The target was a bacterial DUF2442 domain-containing protein.

Target sequence: MVTGTKQRIEKMKVKRYKIQHSIDEYTFPKEAYIHDVTFDEKYMHVELTDERVISIPLMWIPTLYNAPGENRRKFEISQDRRMIIWDPEKSGINDEINVVDYLGPTRADAETGSVVYTPYAAGKQVAEAKTKKKKN

Starting nanobody, numbered sequentially along the chain rather than by an antibody scheme: QVQLVESGGGLVQAGGSLRLSCGASGTTISDYAMGWYRQASGKQRELVASISHQGSPYYADSVKGRFTISRDNAKNTVYLQMNSLKPEDTAVYYCKASRWADGEFQRYWGQGTQVTVSS

The predicted pose of the binder on its target:
Amino acid sequence: MVTGTKQRIEKMKVKRYKIQHSIDEYTFPKEAYIHDVTFDEKYMHVELTDERVISIPLMWIPTLYNAPGENRRKFEISQDRRMIIWDPEKSGINDEINVVDYLGPTRADAETGSVVYTPYAAGKQVAEAKTKKKKN
Amino acid sequence: QVQLVESGGGLVQAGGSLRLSCGASGTTISDYAMGWYRQASGKQRELVASISHQGSPYYADSVKGRFTISRDNAKNTVYLQMNSLKPEDTAVYYCKASRWADGEFQRYWGQGTQVTVSS
């Protein structure tokens, strides 16, 4: 029987690194505003005015995924630049997309200790998995 | 090789006007979103105006009603008409072109043109 579990922390050297930049030199995102929208075969690419780019899988958006590529391009950007809007009479697509909905966090289940990503349309998490405890 | 060259900057009195031009070479801008950004001394670069590849314009609140972005795809040029200029508009103005093509996001910047507005 191994007696005396050693604490390994005291054998490790702690390295200290100088802070290279103060927090006020960092840029953090604010409101998301659309600069432009383009498409390829698999993705909708949204460029934001703060230079971020989001590539959203078309298969996540069934109205776009099932539409011809030419019809996807028949969108308008809302005046507040938060939404991408399709007019069904012009495009055959009856949908609108709020860009913020695709900037959201992953869902985390803090009670089970697992991180679960679920499609928002599904609405449920798989939350019952227990966190395995590893005993030393 | 894609190049963007800004022109039209200079010194102007408050209340005056300037028209900035950004000429592109090495590509055609028709598929590009275009934008004007500015950076004042000691400040972060900020968006001034943008125009989508389909011609939808956007303006920062600080310039709405005074500045107008436009594109002329036939001349391969984007413009910024700046009216009612204020000393706080003093900055280096940069042109940007961007598009998603060939599986990557392509982004190009000009070298900038200085705008100085005296009181």
């Amino acid at each position: 029987m191994v007696t005396g579990t050693k604490q390994r922390i005291e054998k490790m050297k702690v390295k200290r690194y100088k802070i290279q930049h103060s927090i006020d030199e960092y840029t953090f995102p604010k409101e998301a505003y659309i600069h432009d929208v383009t498409f390829d075969e698999k993705y909708m690419h949204v460029e934001l005015t703060d230079e971020r780019v989001i590539s959203i899988p078309l298969m996540w958006i069934p109205t776009l995924y099932n539409a011809p590529g030419e019809n996807r391009r028949k969108f308008e950007i809302s005046q507040d630049r938060r939404m991408i809007i399709w007019d069904p009479e012009k495009s055959g697509i009856n949908d609108e997309i709020n860009v913020v909905d695709y900037l959201g966090p992953t869902r985390a289940d803090a009670e089970t200790g697992s991180v679960v990503y679920t499609p928002y349309a599904a609405g449920k998490q798989v939350a019952e998995a227990k966190t395995k405890k590893k005993k030393n | 090789q894609v190049q963007l060259v800004e022109s039209g900057g200079g010194l102007v009195q408050a209340g005056g006007s300037l028209r900035l031009s950004c000429g592109a070479s090495g590509t055609t801008i028709s598929d590009y979103a275009m934008g004007w950004y500015r950076q004042a001394s000691g400040k972060q670069r900020e968006l001034v105006a943008s125009i989508s590849h389909q011609g939808s314009p956007y303006y920062a609140d600080s310039v709405k009603g005074r500045f107008t972005i436009s594109r002329d795809n036939a001349k391969n040029t984007v413009y910024l008409q700046m009216n009612s200029l204020k000393p706080e508009d003093t900055a280096v103005y940069y042109c940007k072109a961007s598009r998603w093509a060939d599986g990557e996001f392509q982004r190009y910047w000009g070298q900038g043109t200085q705008v100085t507005v005296s009181s």

Every structure and every effect on binding described here was predicted by computation, not measured.

The first trial, Tyr58Thr in CDR2 of the binder, ranked about level with the starting design. Tyr58 had rested against target Thr49 and Arg81. Threonine kept both contacts and added a hydrogen bond to Arg81, so the new polar interaction may have offset whatever was lost with the ring. The starting design remained the incumbent.

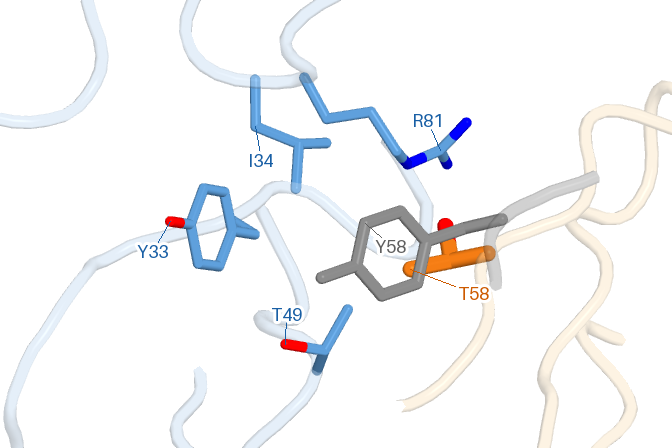
Tyr58Thr is shown near target Tyr33, Ile34, Thr49 and Arg81, with the old side chain in gray, the new one in orange and target residues in blue. Each close-up shows one of several predicted models, with close polar atoms joined by dashes; the text follows the consensus of the predictions, so the two can differ.

Arg107Lys, in CDR3, also left predicted binding essentially unchanged. The arginine had donated a hydrogen bond to the backbone of target Glu51, whereas the lysine formed a salt bridge with that residue's side chain. One way of engaging the glutamate was apparently worth about as much as the other, and the mutation was not kept.

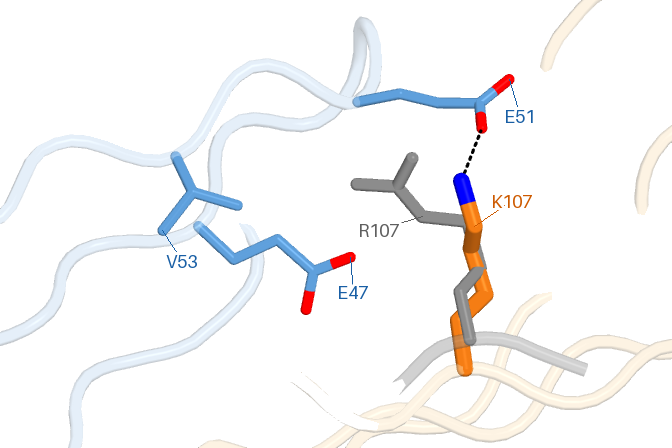
Arg107Lys is shown with target Glu47, Glu51 and Val53.

The double mutation Ser50Asn/Trp100Asn was disfavored by the calculation. In the incumbent, Ser50 of CDR2 lay against target His35 and hydrogen-bonded to it, while Trp100 of CDR3 covered target His45 and hydrogen-bonded to both His45 and Asp40. The mutant could not be placed reliably on the target, so its contacts could not be interpreted. Asparagine is bulkier than serine and offers far less surface than tryptophan. Either difference could have disturbed the fit, and both original residues stayed.

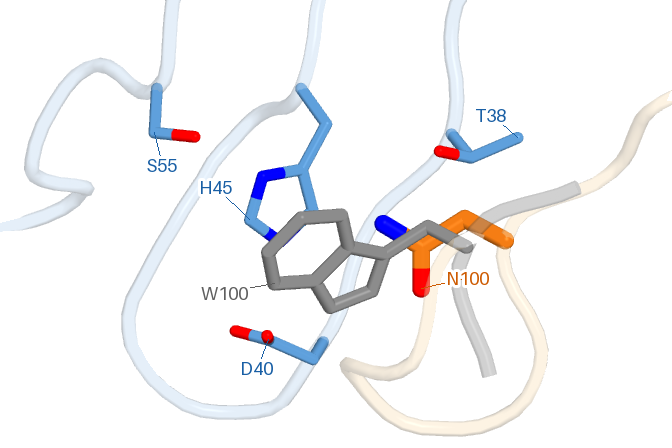
The Trp100Asn mutation of this pair is shown with target Thr38, Asp40, His45 and Ser55.

Ile51Thr/Tyr58Leu was predicted to bind more tightly and became the incumbent. Binder Ile51, in CDR2, had only grazed target His35, and the threonine made no persistent contact. At position 58, leucine kept the contact with target Arg81 but met His35 in place of Thr49. A flexible nonpolar side chain may have settled well against the histidine ring and the aliphatic part of the arginine, although the gain could not be assigned to either mutation alone.

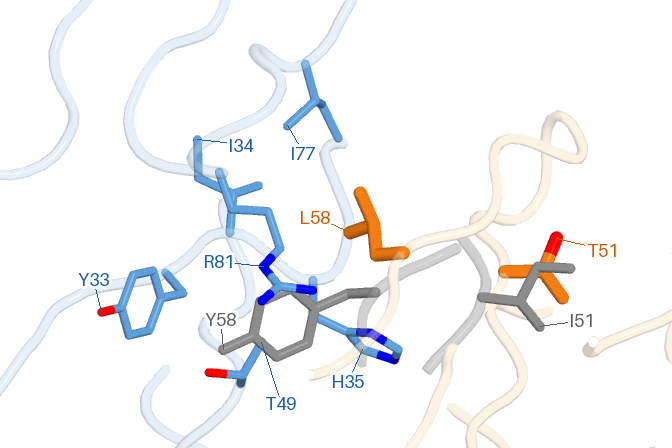
Tyr58Leu and Ile51Thr are shown among target Tyr33, Ile34, His35, Thr49, Ile77 and Arg81.

Thr51Leu/Phe105Ile ranked higher again, and both mutations were carried forward. Leu51 restored a marginal contact with target His35, and Ile105 in CDR3 lay against target Glu47 and Val53, as the phenylalanine had. The clearer changes were in neighboring binder residues: Trp100 lost its hydrogen bond to target Asp40 but reached Val53, and Arg107 gained a salt bridge with target Glu47. The smaller side chain at 105 may have let CDR3 close around the valine, though a contribution from Leu51 could not be excluded.

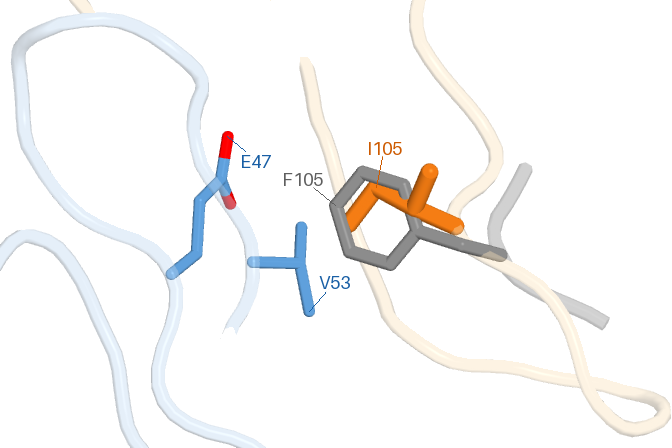
The Phe105Ile mutation of this pair is shown beside target Glu47 and Val53.

The single mutation Pro57Lys, in CDR2, was expected to enhance affinity and was adopted. Both proline and lysine made only glancing contact with target Arg81, and the lysine formed no salt bridge, so the position's own contacts did not explain the gain. The adjacent binder residue Ser56, however, came to rest against target Ile77. Proline restricts the backbone, and its removal may have allowed this stretch of the loop to adjust to the target.

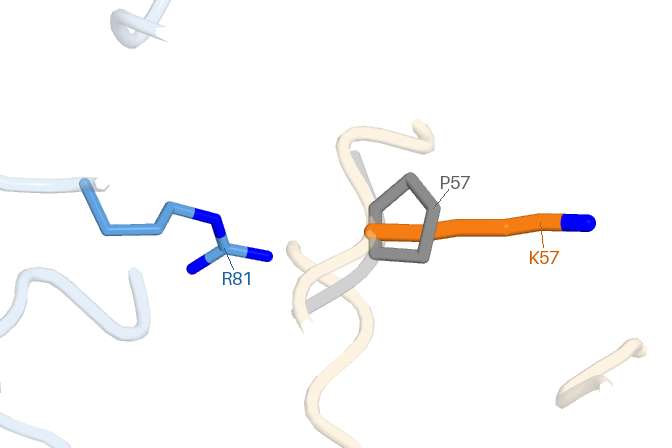
Pro57Lys is shown next to target Arg81.

Leu51Ile/Trp100Phe ranked far below the incumbent and was discarded. Binder Leu51 had brushed target His35 and Arg81, whereas isoleucine made no lasting contact. Phe100 still lay against target His45 and Val53, but it no longer reached Thr38 and, lacking the indole NH, could not hydrogen-bond to His45. Elsewhere, binder Ser52 lost contact with target Asp36 and framework Trp109 with target Glu51, while binder Ser98 gained a hydrogen bond to His35 and Ile105 regained contact with Glu47. These scattered changes suggested a shift across the interface, but did not show which mutation caused it.

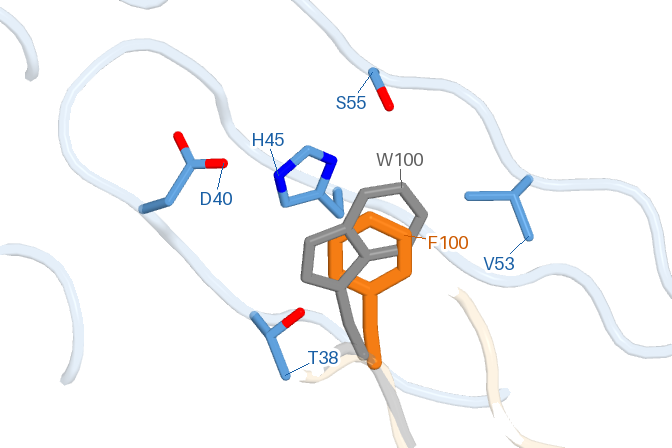
The Trp100Phe mutation of this pair is shown with target Thr38, Asp40, His45, Val53 and Ser55.

With Ser52Thr, in CDR2, the binder was predicted to bind more weakly. Serine had sat closely against target Asp36. Threonine made only faint contacts with target His35, Asp36, Ile77 and Arg81, and binder Ser56 lost its contact with Ile77. Because the mutation added just a methyl group, the result suggested that there was little room for a branched side chain here. Ser52 was retained.

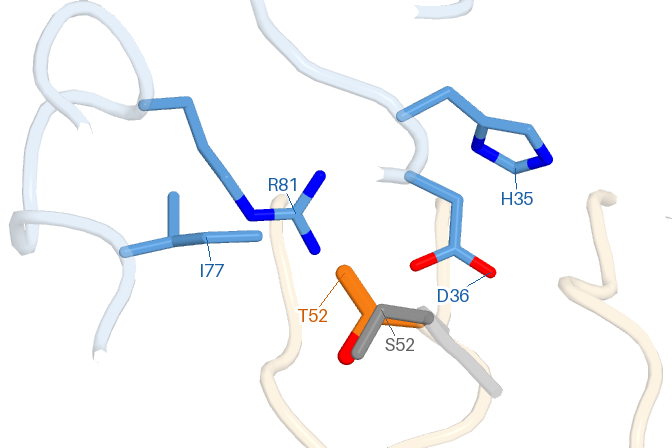
Ser52Thr is shown among target His35, Asp36, Ile77 and Arg81.

The calculation also disfavored Lys96Tyr/Ile105Asn, both in CDR3, and the incumbent stood. Lys96 had formed a salt bridge with target Glu47, which tyrosine replaced with a neutral hydrogen bond and side-chain packing. Asn105 remained against target Val53, but presented a polar amide to a nonpolar surface. Binder Arg107 also lost its salt bridge with Glu47, and Ser56 its contact with target Ile77. Weaker charge pairing at Glu47 and a poorer match to Val53 were both plausible causes.

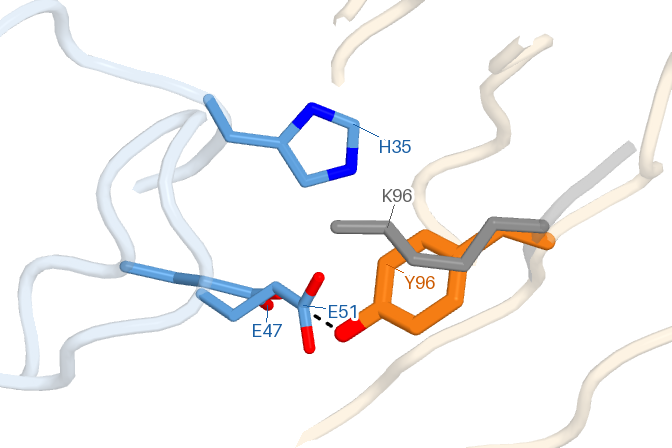
The Lys96Tyr mutation of this pair is shown with target His35, Glu47 and Glu51.

Lys57Thr/Trp100Phe made no appreciable difference to the ranking and was not adopted. Threonine, like lysine, was only loosely in contact with target Arg81. Phe100 again kept target His45 and Val53 while giving up Thr38 and the hydrogen bond to His45. Unless the two mutations offset each other, position 57 did not need a positive charge and a smaller aromatic ring sufficed at 100. This pointed to Leu51Ile, alone or in combination with Phe100, as the likelier source of the large drop seen earlier.

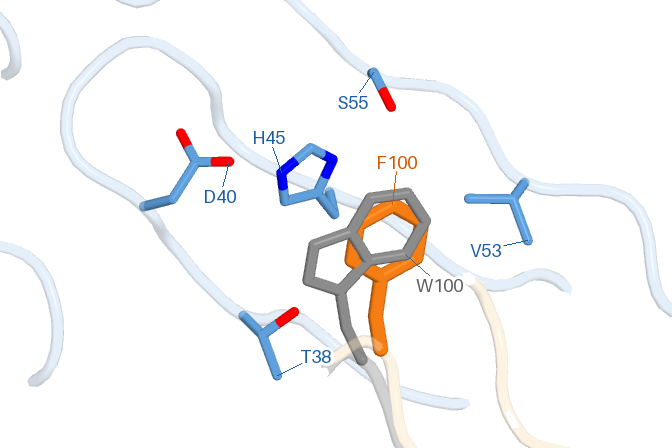
Trp100Phe, here paired with Lys57Thr, is shown with target Thr38, Asp40, His45, Val53 and Ser55.

Lys57Pro/Leu58Ile was expected to reduce affinity greatly and was rejected. The restored proline made no stable contact with the target. In this incumbent, Leu58 lay against target Tyr33 and Arg81, and isoleucine kept only Arg81. Binder Ser50 lost its hydrogen bond to Arg81 and moved closer against target His35. Since removing the proline had helped on its own, its return probably accounted for part of the loss. Branching close to the backbone at 58 may have added to it by leaving Tyr33 uncovered.

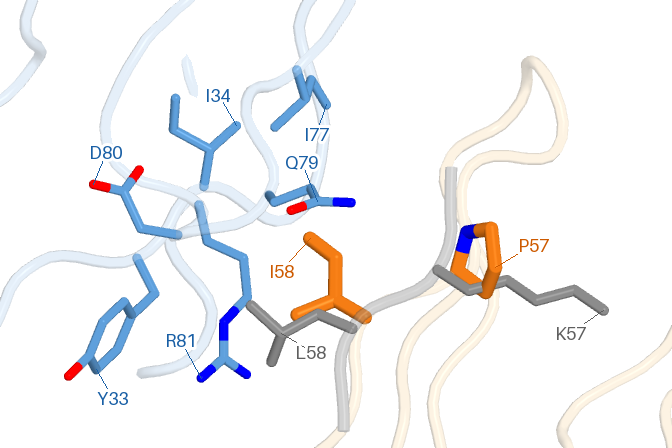
Leu58Ile and Lys57Pro are shown with target Tyr33, Ile34, Ile77, Gln79, Asp80 and Arg81.

Leu58Glu ranked lower, so leucine stayed. The glutamate touched target Arg81 without forming a salt bridge, and the contact with target Tyr33 disappeared. Binder Ser50 lost its hydrogen bond to Arg81 while settling against His35, and Ser56 lost both a backbone hydrogen bond to Arg81 and its contact with target Ile77. A carboxylate is costly to strip of water when it finds no partner, and here it appeared to unsettle the existing bonds to the arginine as well.

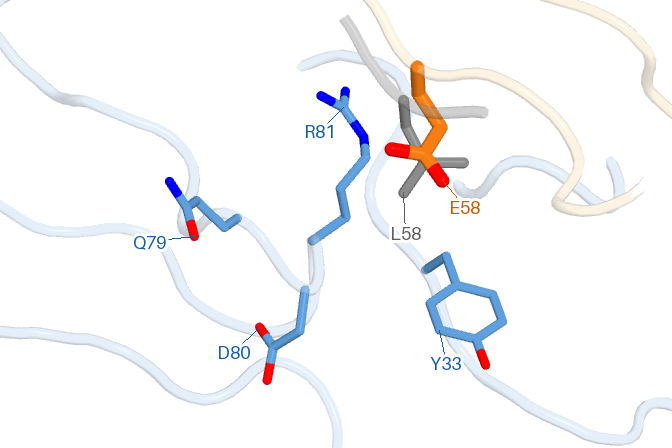
Leu58Glu is shown with target Tyr33, Gln79, Asp80 and Arg81.

His53Thr/Trp100Phe was strongly disfavored, and neither mutation was kept. Binder His53, in CDR2, had lain against target Asp36 and hydrogen-bonded to it through both backbone and side chain, and threonine preserved all of these interactions. Phe100 gave up target Thr38 and the hydrogen bond to His45, just as in the trial where it had been tolerated. Suspicion therefore fell on His53Thr or on the combination, although the contacts did not explain the size of the drop. The imidazole may have complemented the aspartate in shape or charge better than a hydroxyl could.

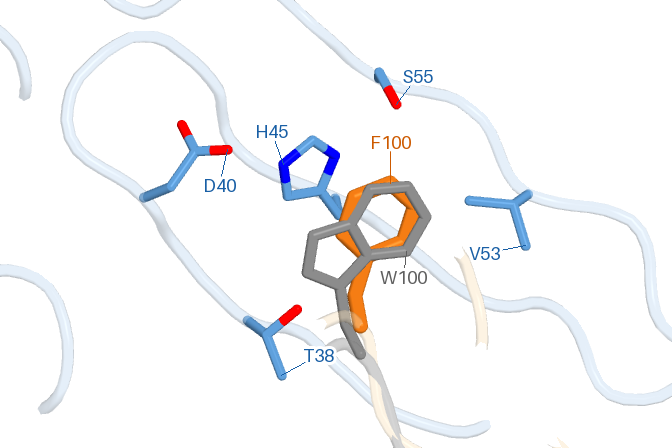
Trp100Phe, here paired with His53Thr, is shown with target Thr38, Asp40, His45, Val53 and Ser55.

For Ser50Asn/Leu51Val, predicted binding was much weaker, and the incumbent was unchanged. Binder Ser50 had hydrogen-bonded to target His35 and Arg81, with its backbone also engaging the arginine, while Leu51 lightly touched the same residues. No dependable bound arrangement emerged for the mutant. Both variants containing Asn50 had behaved this way, which suggested that the site was too confined for an amide, though the mutation was never tested alone. Val51, branched near the backbone like isoleucine, may also have contributed.

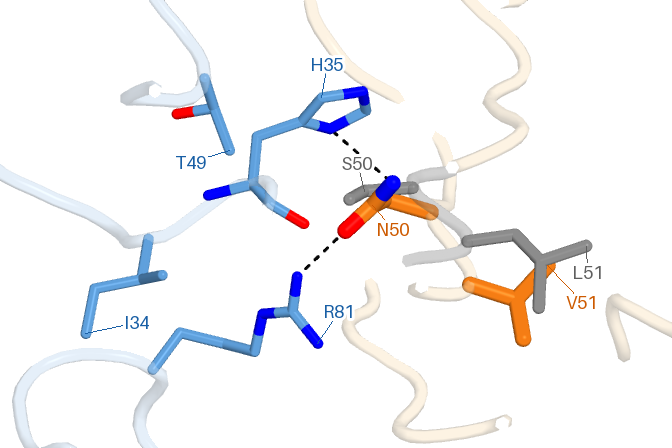
Ser50Asn and Leu51Val are shown with target Ile34, His35, Thr49 and Arg81.

Leu58Phe/Arg107Tyr was favored by the calculation and replaced the incumbent. Phe58 kept the contacts with target Tyr33 and Arg81, offering a flat ring suited to both aromatic and guanidinium groups. Binder Arg107 had formed a salt bridge with target Glu47, lain against Glu51 and hydrogen-bonded to its backbone, whereas Tyr107 only skimmed Glu51. Binder Ser56 also lost its contact with target Ile77, which was evidently dispensable. Better packing at 58 could have outweighed these losses, but the contacts alone did not account for the gain, and the two mutations were not separated.

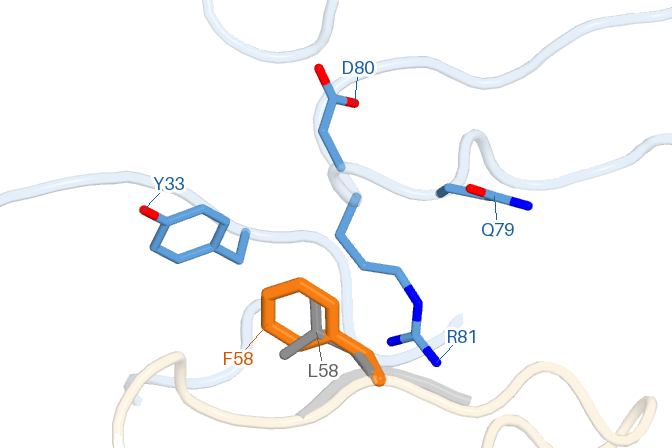
The Leu58Phe mutation of this pair is shown with target Tyr33, Gln79, Asp80 and Arg81.

This design was the best overall. It differed from the start by Ile51Leu/Pro57Lys/Tyr58Phe/Phe105Ile/Arg107Tyr, ranked far higher, and had a confidently predicted interface.

Final sequence: QVQLVESGGGLVQAGGSLRLSCGASGTTISDYAMGWYRQASGKQRELVASLSHQGSKFYADSVKGRFTISRDNAKNTVYLQMNSLKPEDTAVYYCKASRWADGEIQYYWGQGTQVTVSS

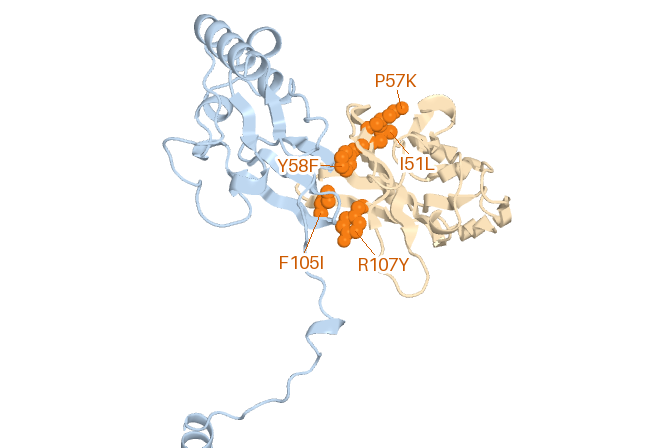
The final complex is shown with the target in pale blue, the binder in pale orange and the side chains that differ from the start as orange spheres.

Taken together, the predictions favored a binder that met target His35, Asp36 and Arg81 with closely fitting polar residues in CDR2: small serines at 50 and 52, histidine at 53, and Ser56 hydrogen-bonded to the arginine. They favored phenylalanine or leucine at 58, against target Tyr33 and Arg81, along with leucine at 51 and a residue other than proline at 57. In CDR3, the preferred designs paired Lys96 and Ser98 with target Glu47, placed an aromatic ring at 100 over target His45 and Val53, and set a nonpolar isoleucine at 105 against that valine. Position 107 did not require a positive charge.

Other binder contacts were present in the final model but were never varied: Ala33 with target His35 and Asp36, Gln54 with target Arg73 and Phe75, framework Tyr37 and Leu47 with target Thr49, and framework Arg45 and Trp109 with target Glu51.

The predictions argued most directly against threonine at 52, proline at 57 and glutamate at 58. On the less certain evidence of paired mutations, they also disfavored asparagine at 50, 100 or 105, isoleucine or valine in place of Leu51, threonine at 53, isoleucine at 58 and loss of the positive charge at 96.